A protein surface that mixes oily side chains with charged ones sets a binder a chemical problem: it has to cover the nonpolar atoms without stranding the polar ones away from water or a partner. Our target, small ribosomal subunit protein bS6 from Chloroflexota, presents such a surface across its strands and a neighbouring loop.

Here is the target sequence: MRQYELILILQPDLDEETRSGVIERVNTMIIESGGEIIKTDIWGTRQLAYEIQDFREGFYIYMEVSLSPASSTDFSQNLRYIEPIIRYMLIKED

And here is the starting antibody Fv: VH: EVQLVQSGAEVKKPGESLKISCKGSGYTFANYYVGWVRQMPGKGLEWMGMILEGIALIYYSEKFKVQVTISADKSISTAYLQWSSLKASDTAMYYCARVKGLRVLALLYWGQGTLVTVSS VL: DIVMTQTPLSLSVTPGQPASISCRSSQSLVNDGGYRKLHWYLQKPGQSPQLLIYEASNRASGVPDRFSGSGSGTDFTLKISRVEAEDVGVYYCMQSLEIPFTFGQGTKVEIK

The two are predicted to dock like this:
């Protein structure tokens, strides 16, 4: 098991129910892969330094998670199927 | 091995534009903040701002926000610092530096510096 | 902005003797997670700065164990247990708790 930092950027104009559903789905994916959620920090809506999918803003969620290196690739690939997520970044902690 | 290689020294006149570069290698450029630090001759260090290209985040010190533009091009792993109109007071050494991680924003890897001289 | 104050601004040390540098901030540098967002750098003559200590007390890779950091809240200390000739330069503290990140004024360390 390794510790990772995860950034999710969601579409900015989602209602709270949809955002909560995305977070819950991501949490479930982590737990089902045998991982653990260590910390979730909602950064909120931020201006983007450049447009992503024609959005000029994004809703940022920071997470610290524990995943096996073997499962981290599948986890990050599966994030692509969550439509409200316009960008993600998964980084191993040193 | 992580390296940051900056563009060469510049000698400019007031009113001229300038864009200096910081090319990163040995890591995934888009995953880390690259910051810019100014050191005026004989003075200490001043943090100017930073960019994390991969998640489209950019931050400026308010002191520098209207004076410079920070940008990046992930296709060539390069961060930039740019002036539209230089002043003599912009004479300084400029360093780029990559942070340690998203939680630890200590400046871990440093470029060699770019000396900018603006003579009136 | 968080103001960082270093003392002393200059320090002349006999080789092999200890040195101590203080950094005081205008507000606490401890974040919600309990992490101390204070870092120490050394700029040797003619060189780029290099990270020595991150988050108050962690040595960066390759930094000799004669360097140690301590403190919390608003008061932080860098200690060099036995100063060597290669330790000459200007030492800076920096906070990364909030934007803009800010440095102390620097402490110049010289050998007698």
């Amino acid at each position: 098991m390794r510790q990772y930092e995860l950034i999710l950027i969601l579409q900015p104009d989602l209602d709270e129910e949809t955002r909560s559903g995305v977070i819950e789905r991501v949490n479930t994916m982590i737990i089902e892969s045998g991982g653990e959620i260590i910390k979730t920090d909602i950064w909120g809506t931020r201006q983007l330094a450049y447009e992503i999918q024609d959005f000029r803003e994004g809703f940022y969620i920071y997470m610290e998670v524990s995943l096996s290196p073997a499962s981290s690739t599948d986890f990050s690939q599966n994030l692509r199927y969550i439509e409200p997520i316009i960008r993600y970044m998964l980084i191993k902690e040193d | 091995e992580v390296q940051l290689v900056q563009s060469g020294a510049e000698v400019k006149k007031p009113g001229e534009s300038l864009k200096i570069s910081c090319k990163g290698s040995g890591y995934t450029f888009a995953n880390y903040y690259v910051g810019w630090v100014r050191q005026m001759p004989g003075k200490g260090l001043e943090w100017m701002g930073m960019i994390l290209e991969g998640i489209a985040l950019i931050y400026y010190s308010e002191k520098f926000k209207v004076q410079v533009t920070i940008s990046a091009d992930k296709s060539i792993s390069t961060a930039y610092l740019q002036w539209s109109s230089l002043k003599a007071s912009d004479t300084a050494m400029y360093y780029c530096a990559r942070v340690k991680g998203l939680r630890v924003l200590a400046l871990l890897y440093w470029g060699q510096g770019t000396l900018v001289t603006v003579s009136s | 902005d968080i103001v960082m104050t270093q003392t002393p601004l200059s320090l002349s040390v006999t080789p092999g003797q200890p040195a101590s540098i203080s950094c005081r901030s205008s507000q606490s540098l401890v974040n919600d997670g309990g992490y101390r967002k204070l870092h120490w750098y050394l700029q040797k003559p003619g060189q780029s700065p290099q990270l020595l200590i991150y988050e108050a007390s962690n040595r960066a890779s390759g930094v000799p164990d004669r360097f140690s950091g301590s403190g919390s809240g608003t008061d932080f200390t860098l200690k060099i247990s036995r100063v060597e000739a290669e330790d000459v330069g200007v030492y800076y503290c920096m906070q990364s708790l909030e934007i803009p990140f800010t440095f102390g004024q620097g402490t110049k360390v010289e050998i007698k």

HC and LC denote the antibody's heavy and light chains, and numbering runs sequentially along each chain. All the structures and binding effects we discuss come from computation, and experiments would be needed to confirm them.

At the start, the contacts come from HC. In CDR-H2, HC I55 lies against target I7, I9, Y60 and M89, while HC A56 pairs its backbone with that of target A49. HC N31 in CDR-H1 and HC L102 in CDR-H3 add packing on the strands. We compare each variant with the parent, meaning the best design so far.

## HC I55->V

Predicted binding of the target improves after HC I55->V. Valine is a carbon shorter than isoleucine, yet it keeps the packing on target I7, I9, Y60 and M89, and the backbone hydrogen bond to Y60. Nearby, the HC A56 backbone gains a bond to target Y60, HC L57 reaches target W43, and HC Y59 rests against target R46, although HC N31 and HC L102 leave target M89. The smaller side chain may let CDR-H2 settle more comfortably. This variant becomes the parent.

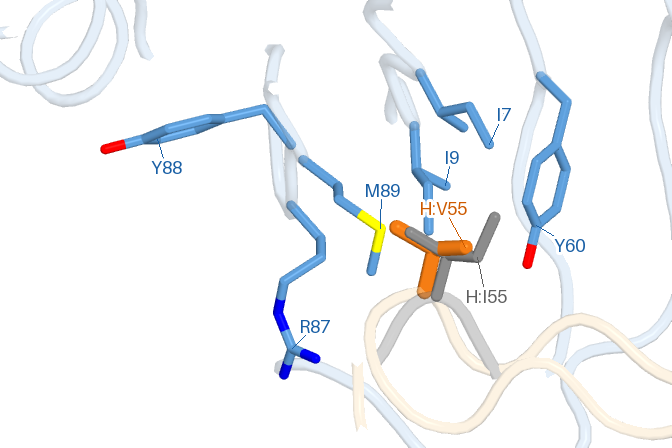
HC I55->V is shown with the old side chain gray, the new one orange, and target residues, including I7, I9, Y60 and M89, blue. In every panel, a dashed line is a polar contact in that particular model; the description keeps to bonds found in a majority of the models.

## HC A56->L

For the HC A56->L variant, binding probably deteriorates sharply. Alanine sits against L48 and Y50 in the target's loop, and leucine extends that packing to A49 and I52. However, HC E53 trades its packing and backbone hydrogen bond with target Y50 for a different hydrogen bond, and HC K74 approaches target R87, another positive charge. The added bulk seems to shift the antibody's seating.

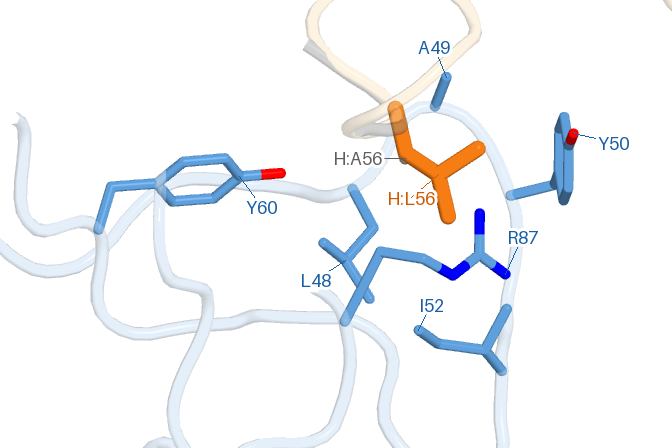
HC A56->L is shown with target L48, A49, Y50 and I52.

## HC L57->H + L102->D

The predicted effect of HC L57->H + L102->D, judged against the parent, is a large reduction in binding. In the parent, HC L57 lies on target W43 and Y60, and HC L102 on target E5 and I91. The variant has no reliable modelled placement. Both changes replace oily side chains with polar ones, and aspartate could repel target E5, but we cannot divide the blame.

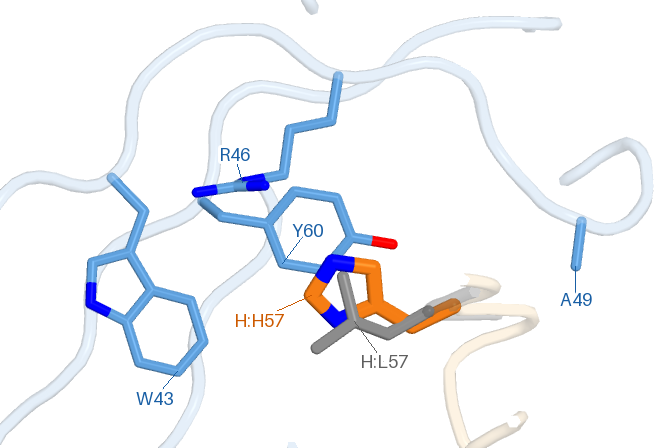
HC L57->H is laid onto the parent's pose beside target W43, R46, A49 and Y60.

## HC V55->W

Computed binding falls steeply after HC V55->W. Valine nestles among target I7, I9, Y60 and M89, whereas the tryptophan variant cannot be positioned with confidence. Its double ring is probably too large for this patch, however well a nonpolar group suits the surroundings.

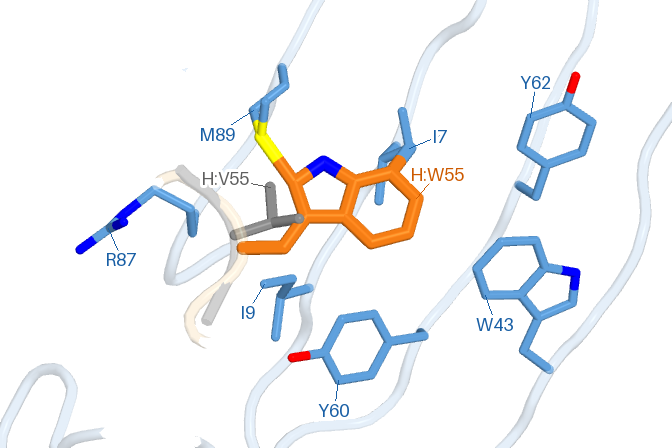
HC V55->W appears among target I7, I9, W43, Y60, Y62 and M89.

## HC E53->F

With HC E53->F, binding probably persists about unchanged. Phenylalanine leans on target Y50 as glutamate does and keeps the backbone hydrogen bond to it, while HC L57 loses touch with target W43. A bond made by the backbone needs no particular side chain, which may explain why such different residues are tolerated. We keep the parent.

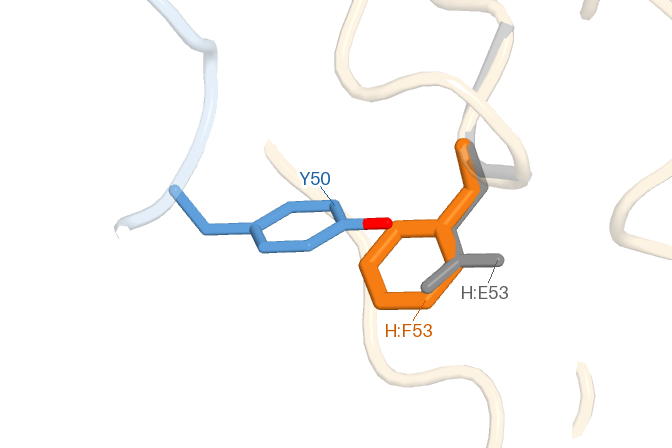
HC E53->F sits beside target Y50.

## HC A56->Y

The expected effect of HC A56->Y is a large loss of binding. Tyrosine keeps the backbone pairing with target A49, adds packing on target A49, I52 and R87, and forms a hydrogen bond to R87. But its backbone bond to target Y60 goes, as do the backbone bond and packing between HC E53 and target Y50. As with leucine, the new contacts apparently cost more in fit than they return.

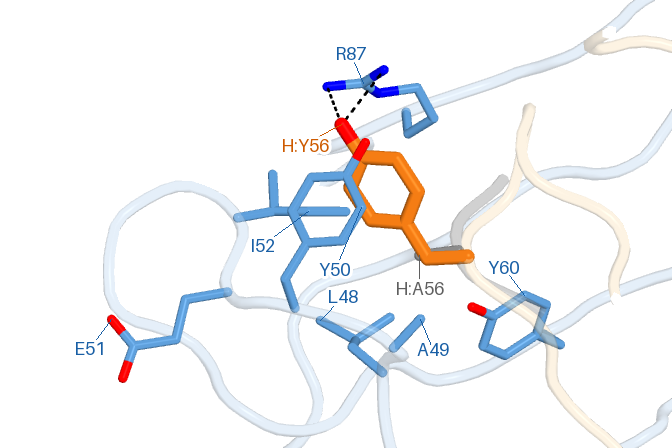
HC A56->Y is drawn with target L48, A49, Y50, I52 and R87.

## HC L52->V + V55->S

Modelled binding deteriorates greatly after HC L52->V + V55->S. The parent's HC L52 touches target M89, and HC V55 covers the adjoining patch around target I7 and I9. No dependable structure of the complex emerges for the variant. Shortening one side chain and making the other polar plausibly leaves that patch poorly covered, though neither change is tested alone.

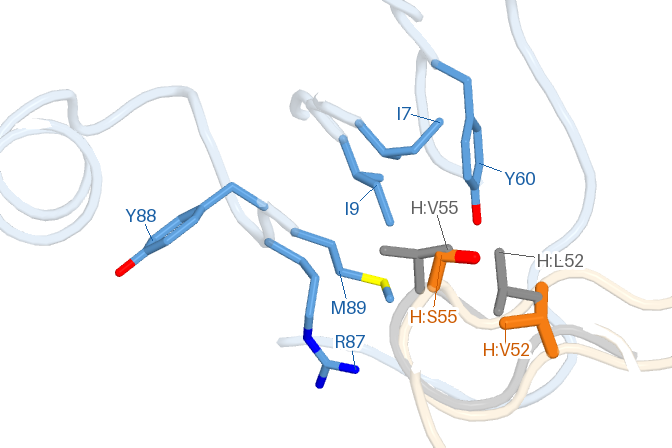
HC L52->V + V55->S is shown near target I7, I9, Y60 and M89.

## HC N31->D + V55->Q

For the HC N31->D + V55->Q variant, binding probably becomes much weaker. In the parent, HC N31 rests on target I91 and HC V55 on the nonpolar patch; where their replacements sit is uncertain. Glutamine would bring an amide that needs hydrogen bonds next to target I7 and I9. That is a plausible cost, but the new charge at HC 31 could also contribute.

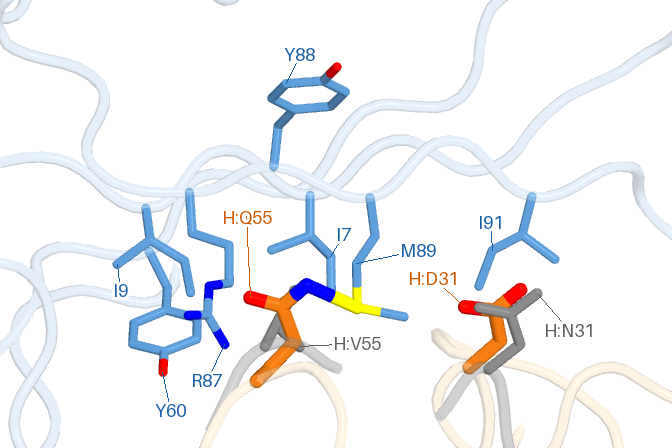
HC N31->D + V55->Q appears with target I7, I9, Y60, M89 and I91.

## HC L52->Q

Against the parent, HC L52->Q brings a large predicted reduction in binding. Leucine presses against target M89, while glutamine only grazes it. Elsewhere, HC L57 moves from target W43 to R46, HC Y59 loses its packing on R46, and HC R103 loses a salt bridge to target E93. This single change suggests that the methionine needs a nonpolar partner here, which may also steady the surrounding loops.

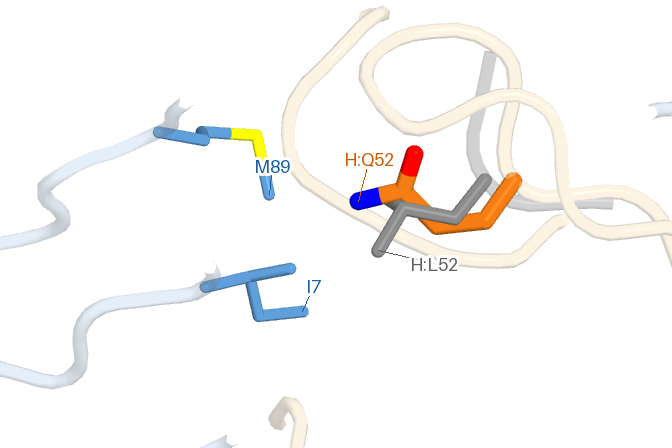
HC L52->Q is drawn beside target I7 and M89.

## HC G54->R + L57->F

Predicted binding drops heavily after HC G54->R + L57->F. In the parent, the HC G54 backbone bonds to target R87, and HC L57 lies on target W43 and Y60. The variant's placement is too uncertain to read contacts from. Arginine might be repelled by target R87, or phenylalanine might crowd the target's aromatic rings, and this pair cannot tell us which.

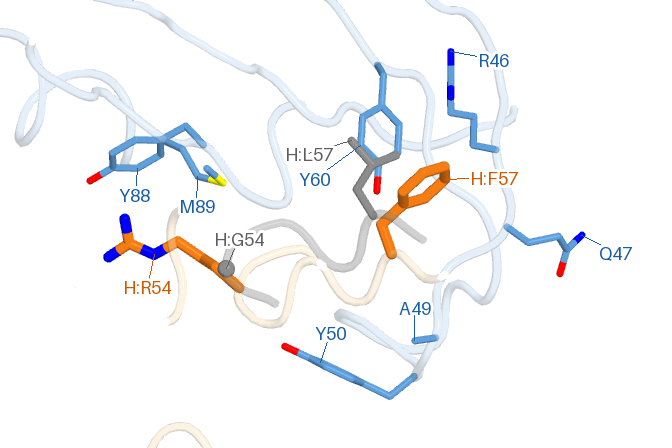
HC G54->R + L57->F is shown with target R46, A49, Y50, Y60 and M89.

## HC A56->I

For HC A56->I, binding probably deteriorates severely. Isoleucine retains the backbone bonds to target A49 and Y60 and adds packing on target A49, I52 and R87. Once again, though, HC E53 loses its backbone bond and packing with target Y50, forming a different hydrogen bond instead. Preserving the bond to Y60 is evidently not enough, which points toward crowding at the target's loop.

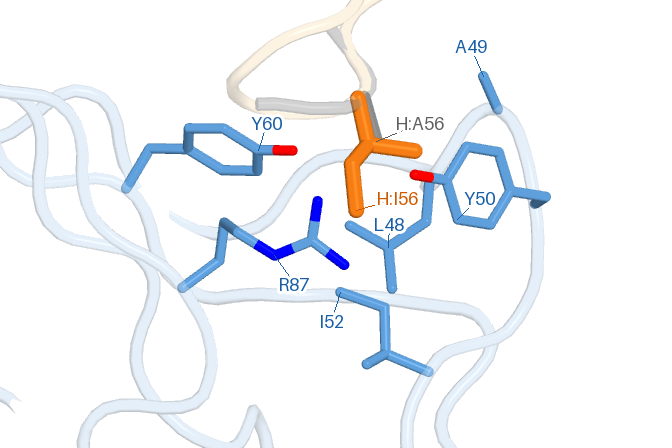
HC A56->I lies among target L48, A49, Y50, I52, Y60 and R87.

## HC A56->I + L102->N

The computed effect of HC A56->I + L102->N is a large reduction in binding. The contact between HC E53 and target Y50 is rearranged as before, and now HC 56 also loses its backbone pairing with target A49. In CDR-H3, asparagine scarcely reaches target E5 and I91, where leucine packs. Since HC A56->I is very costly alone, we cannot say how much the asparagine adds.

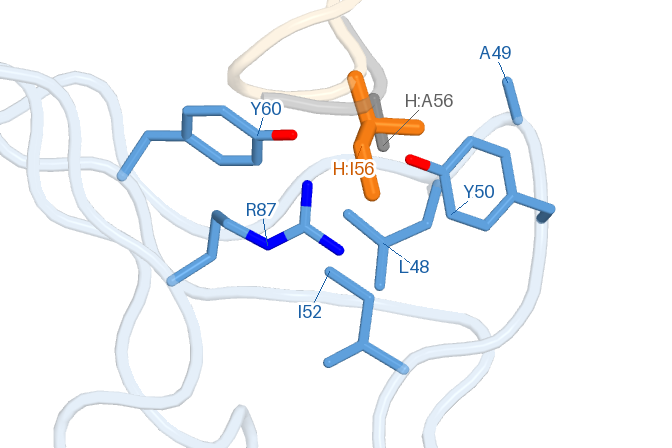
The HC A56->I change of this pair is shown with target L48, A49, Y50 and I52.

## HC A56->F

Modelled binding is far weaker after HC A56->F. The ring adds contacts with target A49, I52 and R87, but the backbone bond to target Y60 disappears and HC K74 nears the like charge of R87. HC E53 also loses its backbone bond and packing with target Y50. Every larger residue tried at HC 56 shares that loss, suggesting room for little more than a methyl group.

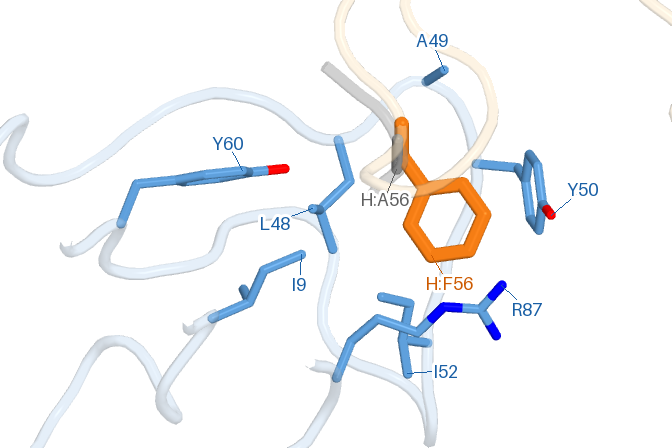
HC A56->F appears with target L48, A49, Y50, I52 and R87.

## HC G54->E + L102->I

For the HC G54->E + L102->I variant, binding probably improves. At HC 54, glutamate keeps the backbone bond to target R87, adds one to target Y50, and touches target M89. Its charge may suit the nearby arginine, although no salt bridge appears between them. At HC 102, leucine's packing on target E5 and I91 spreads with isoleucine to I7, W43, Y62 and M89, along with a backbone bond to E5.

CDR-H1 also gains packing on target M89 and I91. In exchange, HC E53 stops packing on target Y50, and target Y60 loses its packing with HC V55 and its bond to HC A56. Broader coverage of the strands may outweigh these losses, but we cannot credit either change alone. Both carry forward into the new parent.

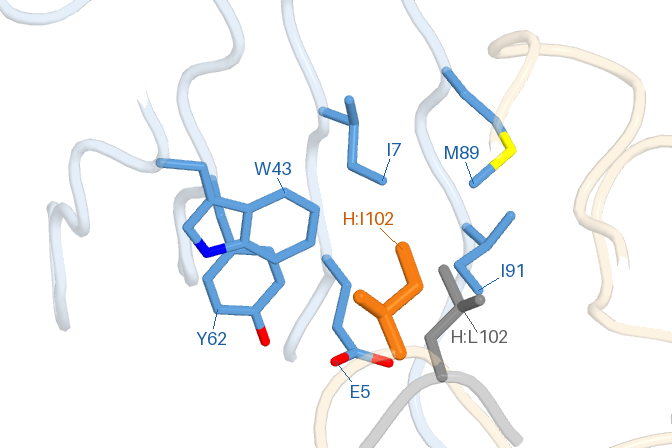
The HC L102->I change is shown with target E5, I7, W43, Y62, M89 and I91.

## HC N31->F

The predicted effect of HC N31->F on binding, judged against the new parent, is roughly neutral. Asparagine already touches target M89 and I91, and phenylalanine touches the same residues. The larger, oilier side chain apparently finds nothing more to grip from CDR-H1, so the parent stays.

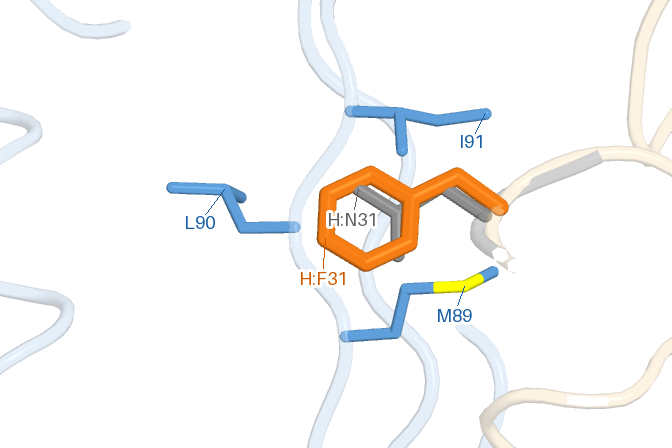
HC N31->F sits near target M89, L90 and I91.

## HC N31->E

Computed binding remains comparable after HC N31->E. Glutamate also preserves the contacts with target M89 and I91, perhaps using its methylene groups while its charge stays in water. Amide, aromatic and acidic side chains thus fare similarly here, and we retain asparagine.

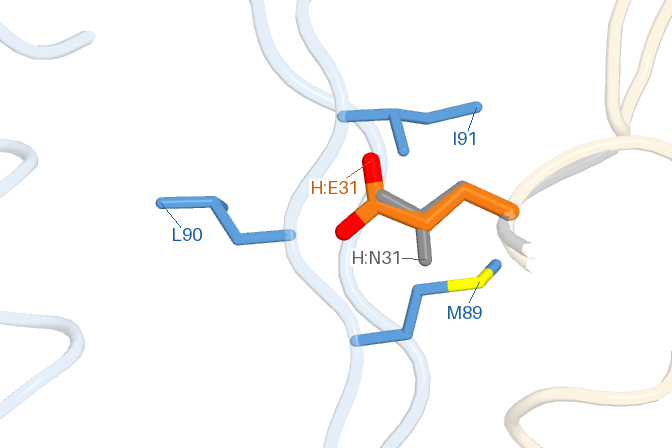
HC N31->E is drawn with target M89, L90 and I91.

## HC L57->V

With HC L57->V, binding probably deteriorates. Both residues lie against target Y60, and HC Y59 even gains packing on target R46, so the contacts do not explain the decline. Valine is shorter and branches closer to the backbone, so it may cover the ring less well. The parent keeps leucine.

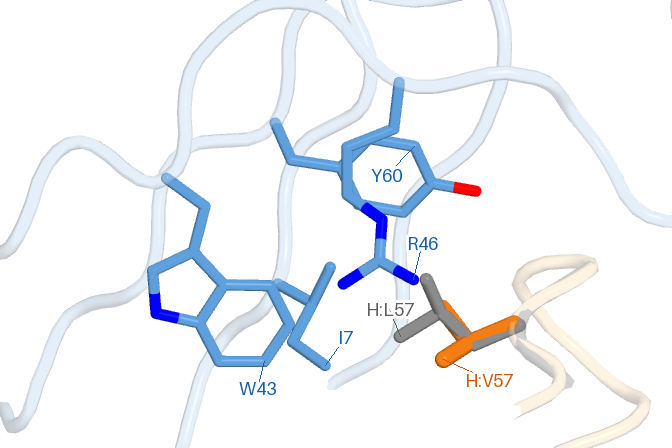
HC L57->V appears beside target I7, W43, R46 and Y60.

## HC Y33->F

The expected effect of HC Y33->F on binding is about neutral. The change removes a hydroxyl group in CDR-H1, and neither residue makes a lasting contact with the target. The hydroxyl therefore seems to matter little to this interface, and the parent stands.

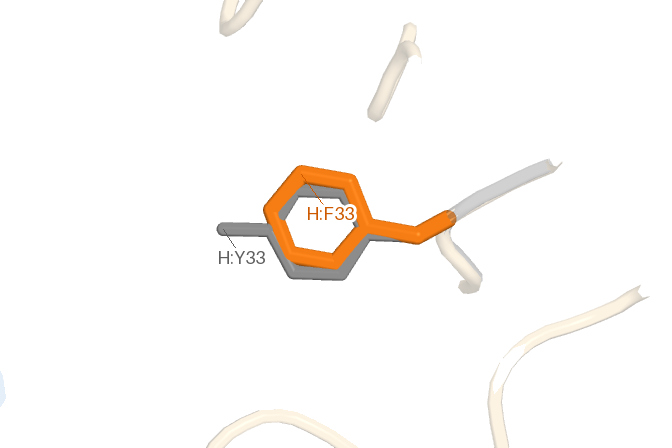
HC Y33->F is shown with no target residue close enough to draw.

## What this target wants

The best design overall carries HC G54->E + I55->V + L102->I, with LC unchanged, and its predicted binding is far better than that of the start.

Here is its sequence: VH: EVQLVQSGAEVKKPGESLKISCKGSGYTFANYYVGWVRQMPGKGLEWMGMILEEVALIYYSEKFKVQVTISADKSISTAYLQWSSLKASDTAMYYCARVKGIRVLALLYWGQGTLVTVSS VL: DIVMTQTPLSLSVTPGQPASISCRSSQSLVNDGGYRKLHWYLQKPGQSPQLLIYEASNRASGVPDRFSGSGSGTDFTLKISRVEAEDVGVYYCMQSLEIPFTFGQGTKVEIK

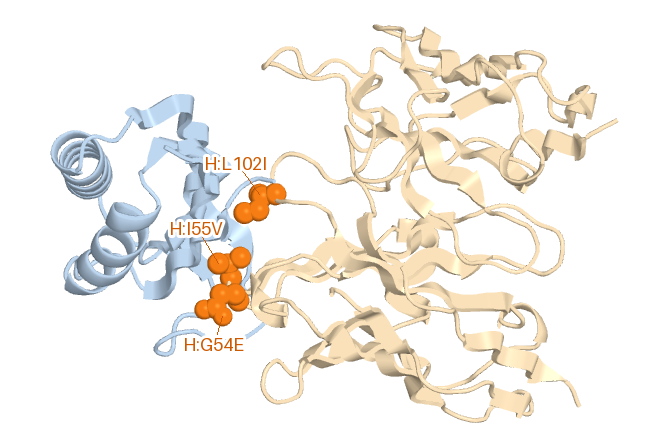
The whole final complex shows the target in pale blue and the binder in pale orange, with the side chains from HC G54->E + I55->V + L102->I as orange spheres.

This confidently modelled interface rests mainly on CDR-H2 and CDR-H3. The backbone of HC 53 to 56 bonds to target A49, Y50, Y60 and R87, while nonpolar side chains cover the strands. Around them, HC R103 forms a salt bridge with target E64, and HC K100 bonds to the backbone of target D94.

The predictions favor nonpolar side chains of closely matched size: leucine at HC 52 against target M89, valine at HC 55 against target I7 and I9, alanine at HC 56 against the target's loop, and leucine at HC 57 against target Y60. They also favor glutamate at HC 54 with isoleucine at HC 102, supported only as a pair. HC 31, 33 and 53 tolerate the single changes tried.

They argue against bulk at HC 56, tryptophan at HC 55, glutamine at HC 52 and valine at HC 57. Polar residues at HC 55 and 102 also look unfavorable, though that evidence comes from combined changes. Above all, the predictions favor covering the oily strands with side chains that leave the CDR-H2 backbone free to bond to the target's loop.